# Designing a minibinder against a DUF59 domain-containing protein

The target is a DUF59 domain-containing protein from Micrococcales.

Target sequence: MTPPRTTAEPAGDERMRQLQAARDALSYVFDPELEVDLVNLGLVYGIEHDADGTIVLTLTLTTPECPLTHRIEQDIDFHLKHVVPAYRISWVWIPRWHEGLITEEGRDMLLTAGYRVSVRKFGL

Starting binder sequence: SMYDPYLERYFRIVRRIGLEHIEDRVERKFLEVVEEDDGDDEEDPARFSKAMKKAQRKIYRIIKEERRR

Predicted structure:
Amino acid sequence: MTPPRTTAEPAGDERMRQLQAARDALSYVFDPELEVDLVNLGLVYGIEHDADGTIVLTLTLTTPECPLTHRIEQDIDFHLKHVVPAYRISWVWIPRWHEGLITEEGRDMLLTAGYRVSVRKFGL
Amino acid sequence: SMYDPYLERYFRIVRRIGLEHIEDRVERKFLEVVEEDDGDDEEDPARFSKAMKKAQRKIYRIIKEERRR
């Protein structure tokens, strides 16, 4: 039997640090066409440990036919392979990505870079 | 260097929006931020993250000001 306060807290803290480190690393992986990172585009649907302790990155793309998946996977590996012990990518297409998932910061980045962003939030 | 992809991103942005004339200013600001923050602790990923976010805020401010002109 282990003291729950001592053993559980260090393990829980390390797991949370790994999840945050993975999220931070994904904020440096950019969609090559939009020049905005995966986090701010709303392309990260989840980051969590599986039963084996591997970090699962549940990701989507702005279009399912994107030919740039391998480039994005290379960039993810560059930023993550020395940051967490193990990770894998789970590409999902449901629920479908939409512009409403872009963060406020992501919208600012798009506008600053000269892209037009939908004004659907304001009803037109 | 590990900074090159990030600096190239800013160059792509300014070229896209017709502000190529500020590339030297953008590069200078980028290097100023990453060198000021460097302290000699290259192994900390959180420090890298903070430096990149700080650089982005300052560079985007430069871009926004130039676009308003």

However plausible they look, all structures and binding effects here are computed predictions, not measurements.

## 1. p.Gln56Phe

The starting design is our reference until a mutant outperforms it. Its Gln56, in helix 3, only grazes target Glu105 and Met109.

In the prediction, p.Gln56Phe seems to hurt binding, and it is dropped. The phenylalanine does rest against target Phe30 and Met109, so the contacts alone do not explain the loss. A rigid aromatic ring may fit this space poorly.

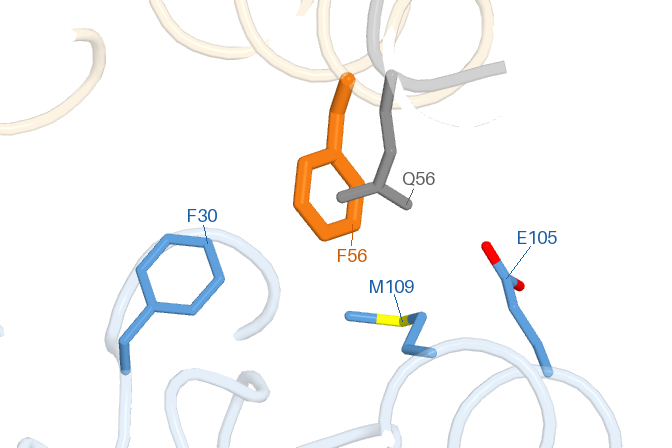
Close-up of p.Gln56Phe, with the old side chain in gray, the new one in orange, and target Phe30, Glu105 and Met109 in blue. Dashes in these pictures mark polar contacts in a single prediction; the description keeps to bonds found in a majority of the models.

## 2. p.Lys64Met

Binder Lys64, late in helix 3, forms a salt bridge with target Asp108. Methionine has a similar reach but no charge.

Carrying p.Lys64Met, the binder is predicted to bind worse than the reference, so Lys64 stays. The mutant cannot be placed reliably on the target, leaving no new contacts to interpret. Perhaps a position facing an aspartate needs a polar tip.

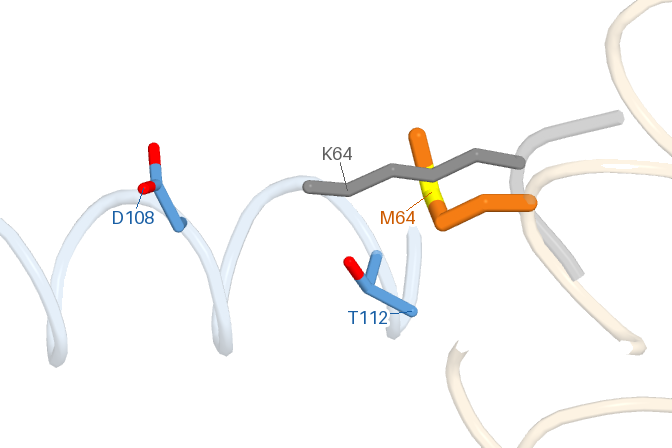
The p.Lys64Met substitution beside target Asp108 and Thr112.

## 3. p.Met2Arg + p.Ser49Gly

Binder Met2, in helix 1, has no consistent contact with the target. Binder Ser49, in helix 3, lies against target Tyr28 and hydrogen-bonds to it through its own backbone.

The pair is likely an improvement in predicted binding, and this mutant becomes the reference. The new residues make only light contact: Arg2 with target Phe78, and Gly49 with target Tyr28 and His79. Elsewhere, binder Arg16 and Lys53 gain salt bridges to target Glu35 and Asp37, respectively, and binder Pro45 settles against target Phe78. Binder Arg9 loses its hydrogen bond to the backbone of target Glu35.

Removing the serine side chain may let the binder seat differently, but we cannot divide the credit between the substitutions.

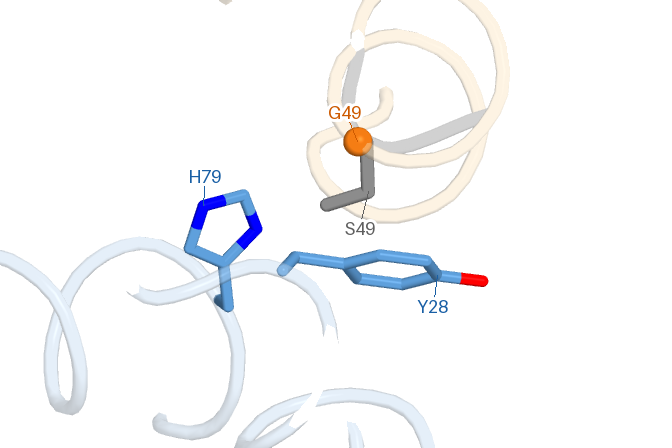
The p.Ser49Gly substitution near target Tyr28 and His79, with the old binder superimposed on the new pose.

## 4. p.Pro45Tyr

Binder Pro45, early in helix 3, now rests against target Phe78. Tyrosine is much larger.

Computationally, the binder carrying p.Pro45Tyr binds comparably to the reference, which is retained. Tyr45 lies against target His82 instead, and binder Tyr6 gains a hydrogen bond to target His79. One set of contacts seems to replace another of similar worth.

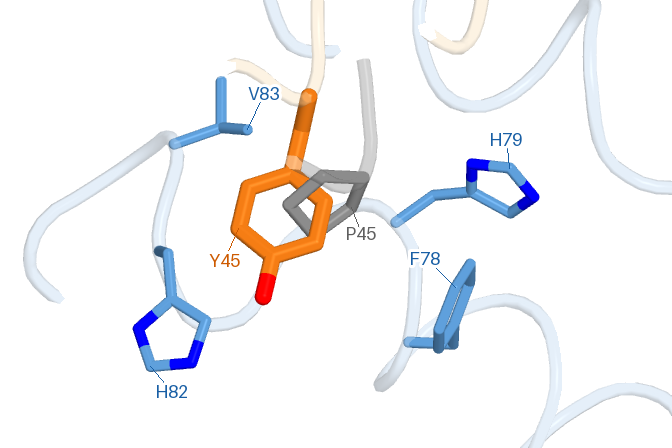
The p.Pro45Tyr substitution with target Phe78, His79, His82 and Val83.

## 5. p.Pro45Ile

The same binder proline, next to target Phe78, becomes a branched, nonpolar isoleucine.

Bearing p.Pro45Ile, the binder is expected to bind with about the same strength, and proline stays. Ile45 contacts target Phe78 and His79. Position 45 appears tolerant, with little to gain from a larger side chain.

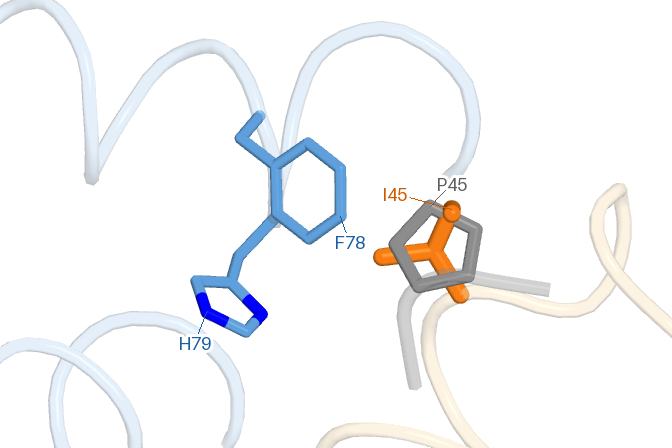
The p.Pro45Ile substitution with target Phe78 and His79.

## 6. p.Ala46Val + p.Lys64Gln

In helix 3, binder Ala46 brushes target Tyr28, while binder Lys64 pairs with target Asp108 and leans on target Thr112.

Together, these substitutions seem not to matter for predicted binding, and neither is kept. Val46 reaches target Val83. Gln64 lacks the salt bridge but stays against target Thr112 and hydrogen-bonds to it. A neutral polar residue may therefore suffice at position 64, although the valine could be masking a loss.

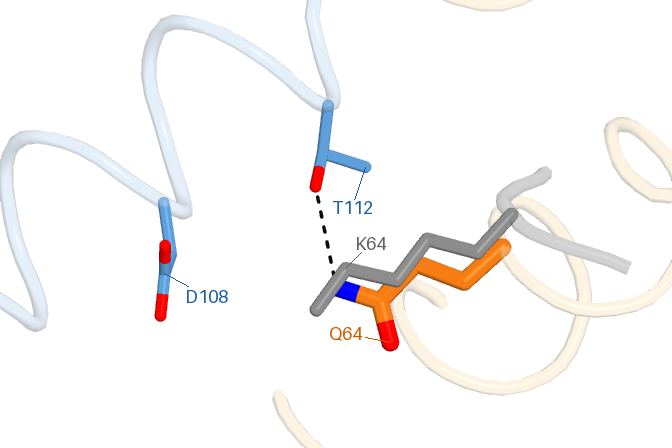
The p.Lys64Gln substitution beside target Asp108 and Thr112.

## 7. p.Pro5Asp

Binder Pro5 sits in helix 1 and makes no lasting contact with the target.

Carrying p.Pro5Asp, the binder is predicted to bind better than the reference and takes its place. Asp5 has no regular target partner either, but binder Arg2 gains a salt bridge to target Asp75. Aspartate suits the beginning of a helix and frees the backbone from proline's ring, so it may help position that arginine. A residue can evidently matter without touching the target.

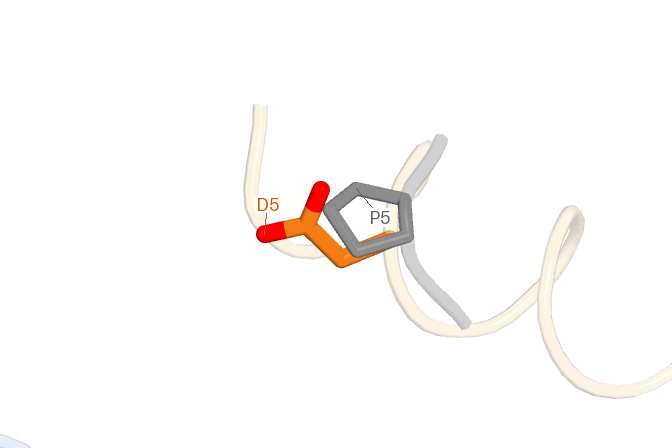
The p.Pro5Asp substitution, with no target residue near enough to be drawn.

## 8. p.Gln56His

In the current reference, binder Gln56 lies against target Phe30. Histidine keeps some polarity but carries it on a ring.

For modelled binding, p.Gln56His is likely a setback, and it is discarded. His56 rests on target Met109 instead, and binder Lys53 loses a hydrogen bond to the backbone of target Ser27. Binder Arg9 gains a salt bridge to target Glu35 and binder Phe48 meets target His79, apparently without compensating. As with phenylalanine, a ring here may disturb how helix 3 sits.

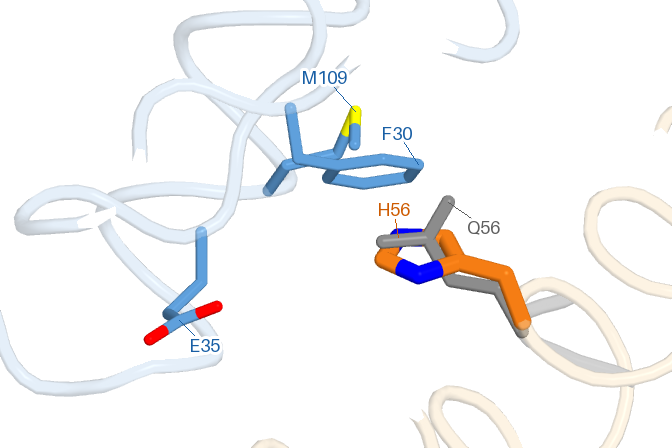
The p.Gln56His substitution among target Phe30, Glu35 and Met109.

## 9. p.Arg67Lys

Binder Arg67, near the end of helix 3, hydrogen-bonds to the backbone of target Leu111.

Computationally, the p.Arg67Lys mutant binds much like the reference, so arginine remains. Lysine makes the same hydrogen bond, suggesting that either long, positively charged donor can serve.

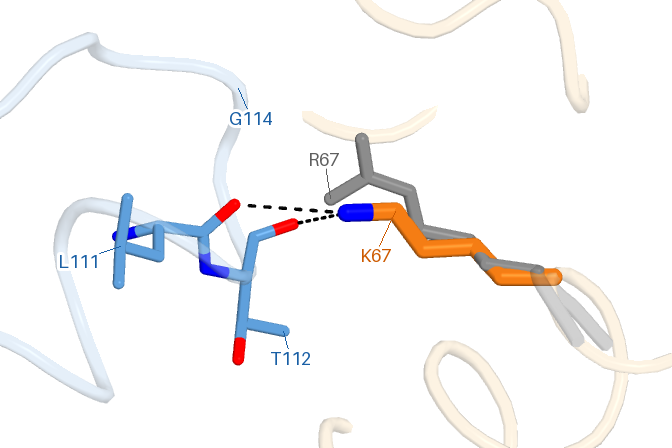
The p.Arg67Lys substitution near target Leu111, Thr112 and Gly114.

## 10. p.Arg2Trp

Binder Arg2 forms a salt bridge with target Asp75 and lies along target Phe78. Tryptophan offers a broad, uncharged aromatic face.

Bearing p.Arg2Trp, the binder is predicted to bind the target less strongly, and the reference stands. Trp2 merely skims target Asp75 and does not keep the packing against target Phe78. Arginine probably suits this spot because it supplies both a charged tip and a flexible stem for packing.

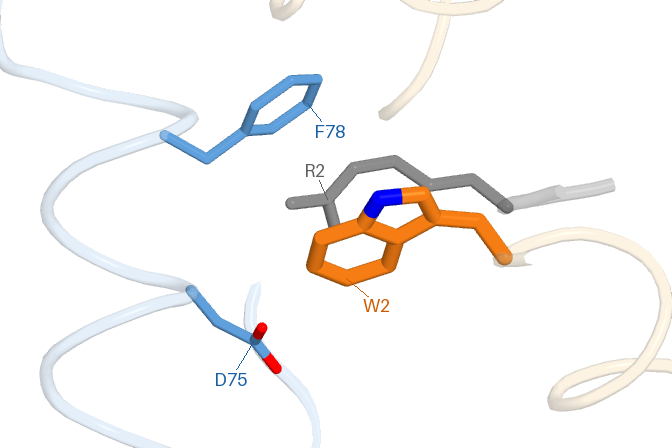
The p.Arg2Trp substitution with target Asp75 and Phe78.

## 11. p.Tyr6Val + p.Ile13Lys

Both positions are in helix 1. Binder Tyr6 hydrogen-bonds to the backbone of target Tyr28 and presses against target Phe30. Binder Ile13 nestles against target Glu35 and Ala113.

The pair seems to hurt predicted binding severely and is not carried forward. Val6 makes no stable target contact. Lys13 stays against target Glu35 and forms a salt bridge with it, but no longer packs against target Ala113. The bridge from binder Arg2 to target Asp75 also disappears.

Valine is probably too short to replace tyrosine, and a charge may be costly in the space isoleucine fills. Either or both could be responsible.

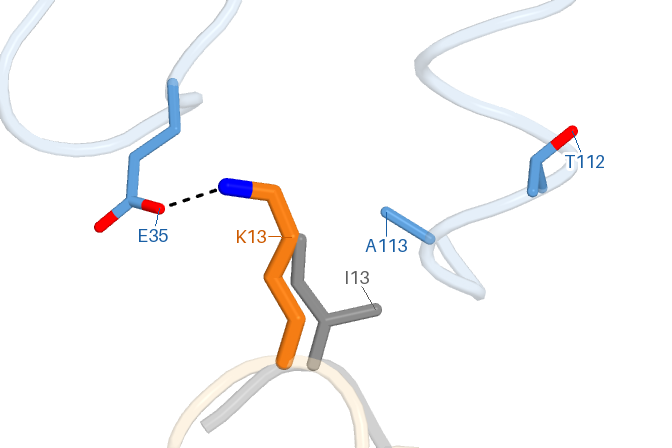
The p.Ile13Lys substitution with target Glu35, Thr112 and Ala113.

## 12. p.Gly49Leu + p.Arg67Trp

Binder Gly49 lightly touches target Tyr28 and His79, and binder Arg67 donates a hydrogen bond to the backbone of target Leu111. Both substitutions add hydrophobic bulk to helix 3.

Carrying both, the binder is predicted to bind far worse than the reference, and neither is kept. No trustworthy bound arrangement emerges. Leucine may crowd the target where the helix comes close, and tryptophan may fail to reproduce arginine's hydrogen bond, but these effects cannot be separated.

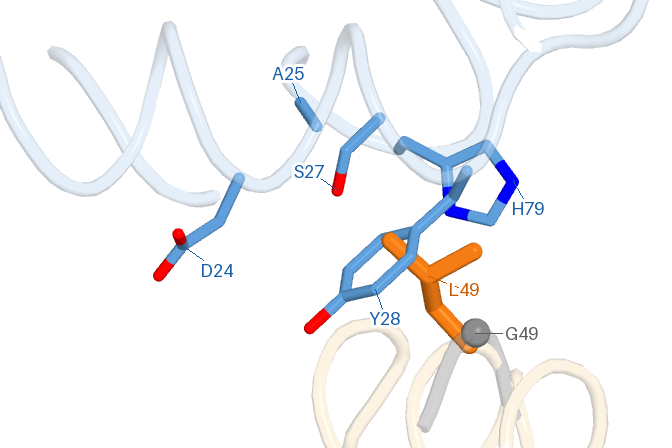
The p.Gly49Leu substitution, with the mutant superimposed on the earlier design's pose, near target Asp24, Ala25, Ser27, Tyr28 and His79.

## 13. p.Gln56Ile

Binder Gln56, which rests on target Phe30, now becomes a nonpolar residue without a ring.

In predicted binding, p.Gln56Ile is likely a wash, and glutamine stays. Ile56 keeps the contact with target Phe30. Binder Lys53 still hydrogen-bonds to target Ser27, though no longer to its backbone. The backbone of binder Pro45 loses a hydrogen bond to target His79, and binder Lys50 comes off target Tyr28. Since isoleucine is tolerated and both rings fare worse, shape may matter more than polarity at position 56.

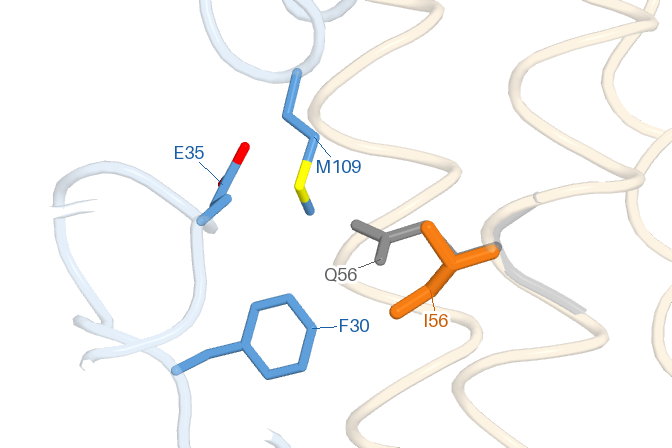
The p.Gln56Ile substitution among target Phe30, Glu35 and Met109.

## 14. p.Glu42Asp + p.Tyr60Lys

Binder Glu42, in a loop, just reaches target Phe78. Binder Tyr60, in helix 3, lies across target Met109 and Thr112.

Computationally, this mutant binds unfavorably compared with the reference and is set aside. Asp42 has no persistent target contact. Lys60 keeps target Thr112 and forms a salt bridge with target Asp108, but gives up the packing against target Met109. Binder Arg9 also gains a bridge to target Glu35.

Exposed salt bridges often yield little because water competes for the charges, so they may not repay the lost nonpolar contact. The loop substitution could also contribute.

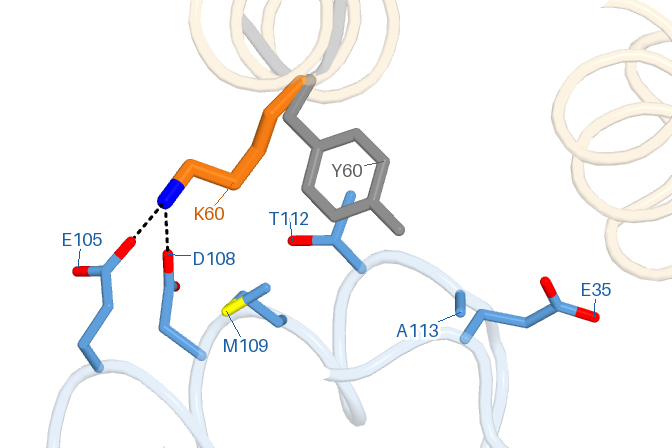
The p.Tyr60Lys substitution with target Glu35, Glu105, Asp108, Met109, Thr112 and Ala113.

## 15. p.Ile13Asp

Binder Ile13, tucked against target Glu35 and Ala113, is this time substituted alone.

Bearing p.Ile13Asp, the binder is expected to bind far less strongly, so isoleucine is retained. Asp13 touches the same residues but brings its negative charge close to that of target Glu35, which also loses its salt bridge with binder Arg12. Charge repulsion and the loss of a hydrophobic side chain are the likely causes.

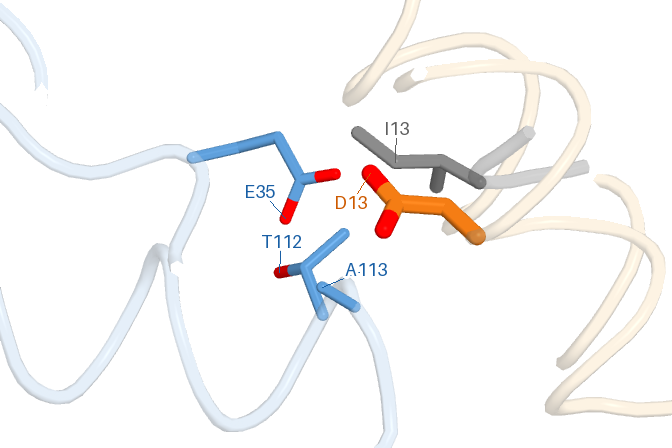
The p.Ile13Asp substitution with target Glu35, Thr112 and Ala113.

## 16. p.Arg9Met

Binder Arg9, in helix 1, lies against target Phe30 and Glu35, with no salt bridge to the latter in the reference.

In the prediction, p.Arg9Met seems to help binding, and this mutant becomes the reference. Met9 touches the same residues, so no new partner explains the gain. Arginine may serve here mainly as packing, which methionine can supply without the cost of stripping water from a charged group.

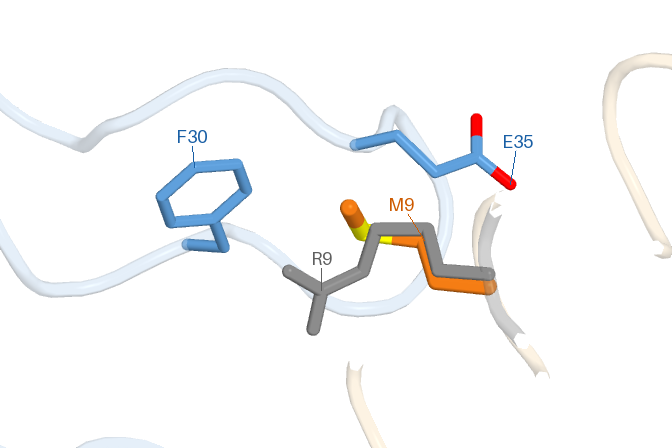
The p.Arg9Met substitution beside target Phe30 and Glu35.

## 17. p.Tyr60Leu

Binder Tyr60 covers target Met109 and Thr112. Leucine is hydrophobic but lacks the ring and hydroxyl.

Carrying p.Tyr60Leu, the binder is predicted to bind like the reference, which is kept. Leu60 preserves both contacts, and binder Gln56 now also meets target Met109. This patch seems to call for nonpolar surface, whether aromatic or not.

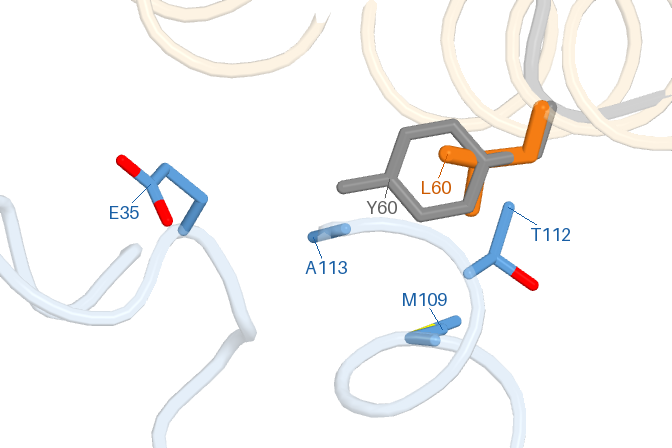
The p.Tyr60Leu substitution with target Glu35, Met109, Thr112 and Ala113.

## The resulting design

The best design is mutant 16, which carries p.Met2Arg + p.Pro5Asp + p.Arg9Met + p.Ser49Gly. It is predicted to bind far better than the starting design, and its interface is modelled with confidence.

Final binder sequence: SRYDDYLEMYFRIVRRIGLEHIEDRVERKFLEVVEEDDGDDEEDPARFGKAMKKAQRKIYRIIKEERRR

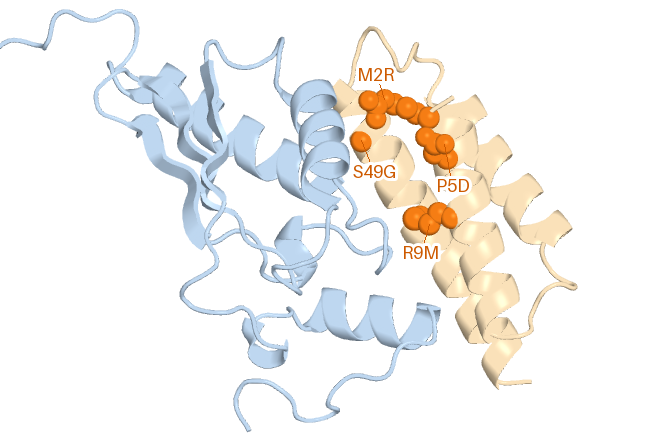
The whole final complex, with the target in pale blue, the binder in pale orange, and side chains that differ from the start as orange spheres.

## What this target wants from a binder

On binder helix 1, the predictions favor hydrophobic packing flanked by positive charges. Tyr6, Met9 and Ile13 together cover target Phe30, Glu35 and Ala113, with methionine preferred to arginine at position 9. On one side, binder Arg2 pairs with target Asp75, apparently helped by binder Asp5. On the other, binder Arg16, which is never varied, engages target Glu35, Ala113 and Tyr115.

On binder helix 3, they favor a residue without a ring at 56 against target Phe30, and tyrosine or leucine at 60 over target Met109 and Thr112. They also favor a charged or polar residue at 64 near target Asp108, and arginine or lysine at 67 for the backbone of target Leu111. Glycine appears to suit position 49, although it is only ever changed alongside another position. Position 45 accepts proline, isoleucine or tyrosine. Binder Phe48, Lys50 and Ile63 add packing, and binder Lys53 bridges to target Asp37, but none is tested by substitution.

The predictions argue against a negative charge at binder position 13, aromatic rings at 56, tryptophan at 2 and methionine at 64. Paired substitutions also cast suspicion on valine at 6, lysine at 13 or 60, and hydrophobic bulk at 49 or 67. Several poorer mutants gain salt bridges, so the predictions favor adding a charge pair only where the existing nonpolar packing survives.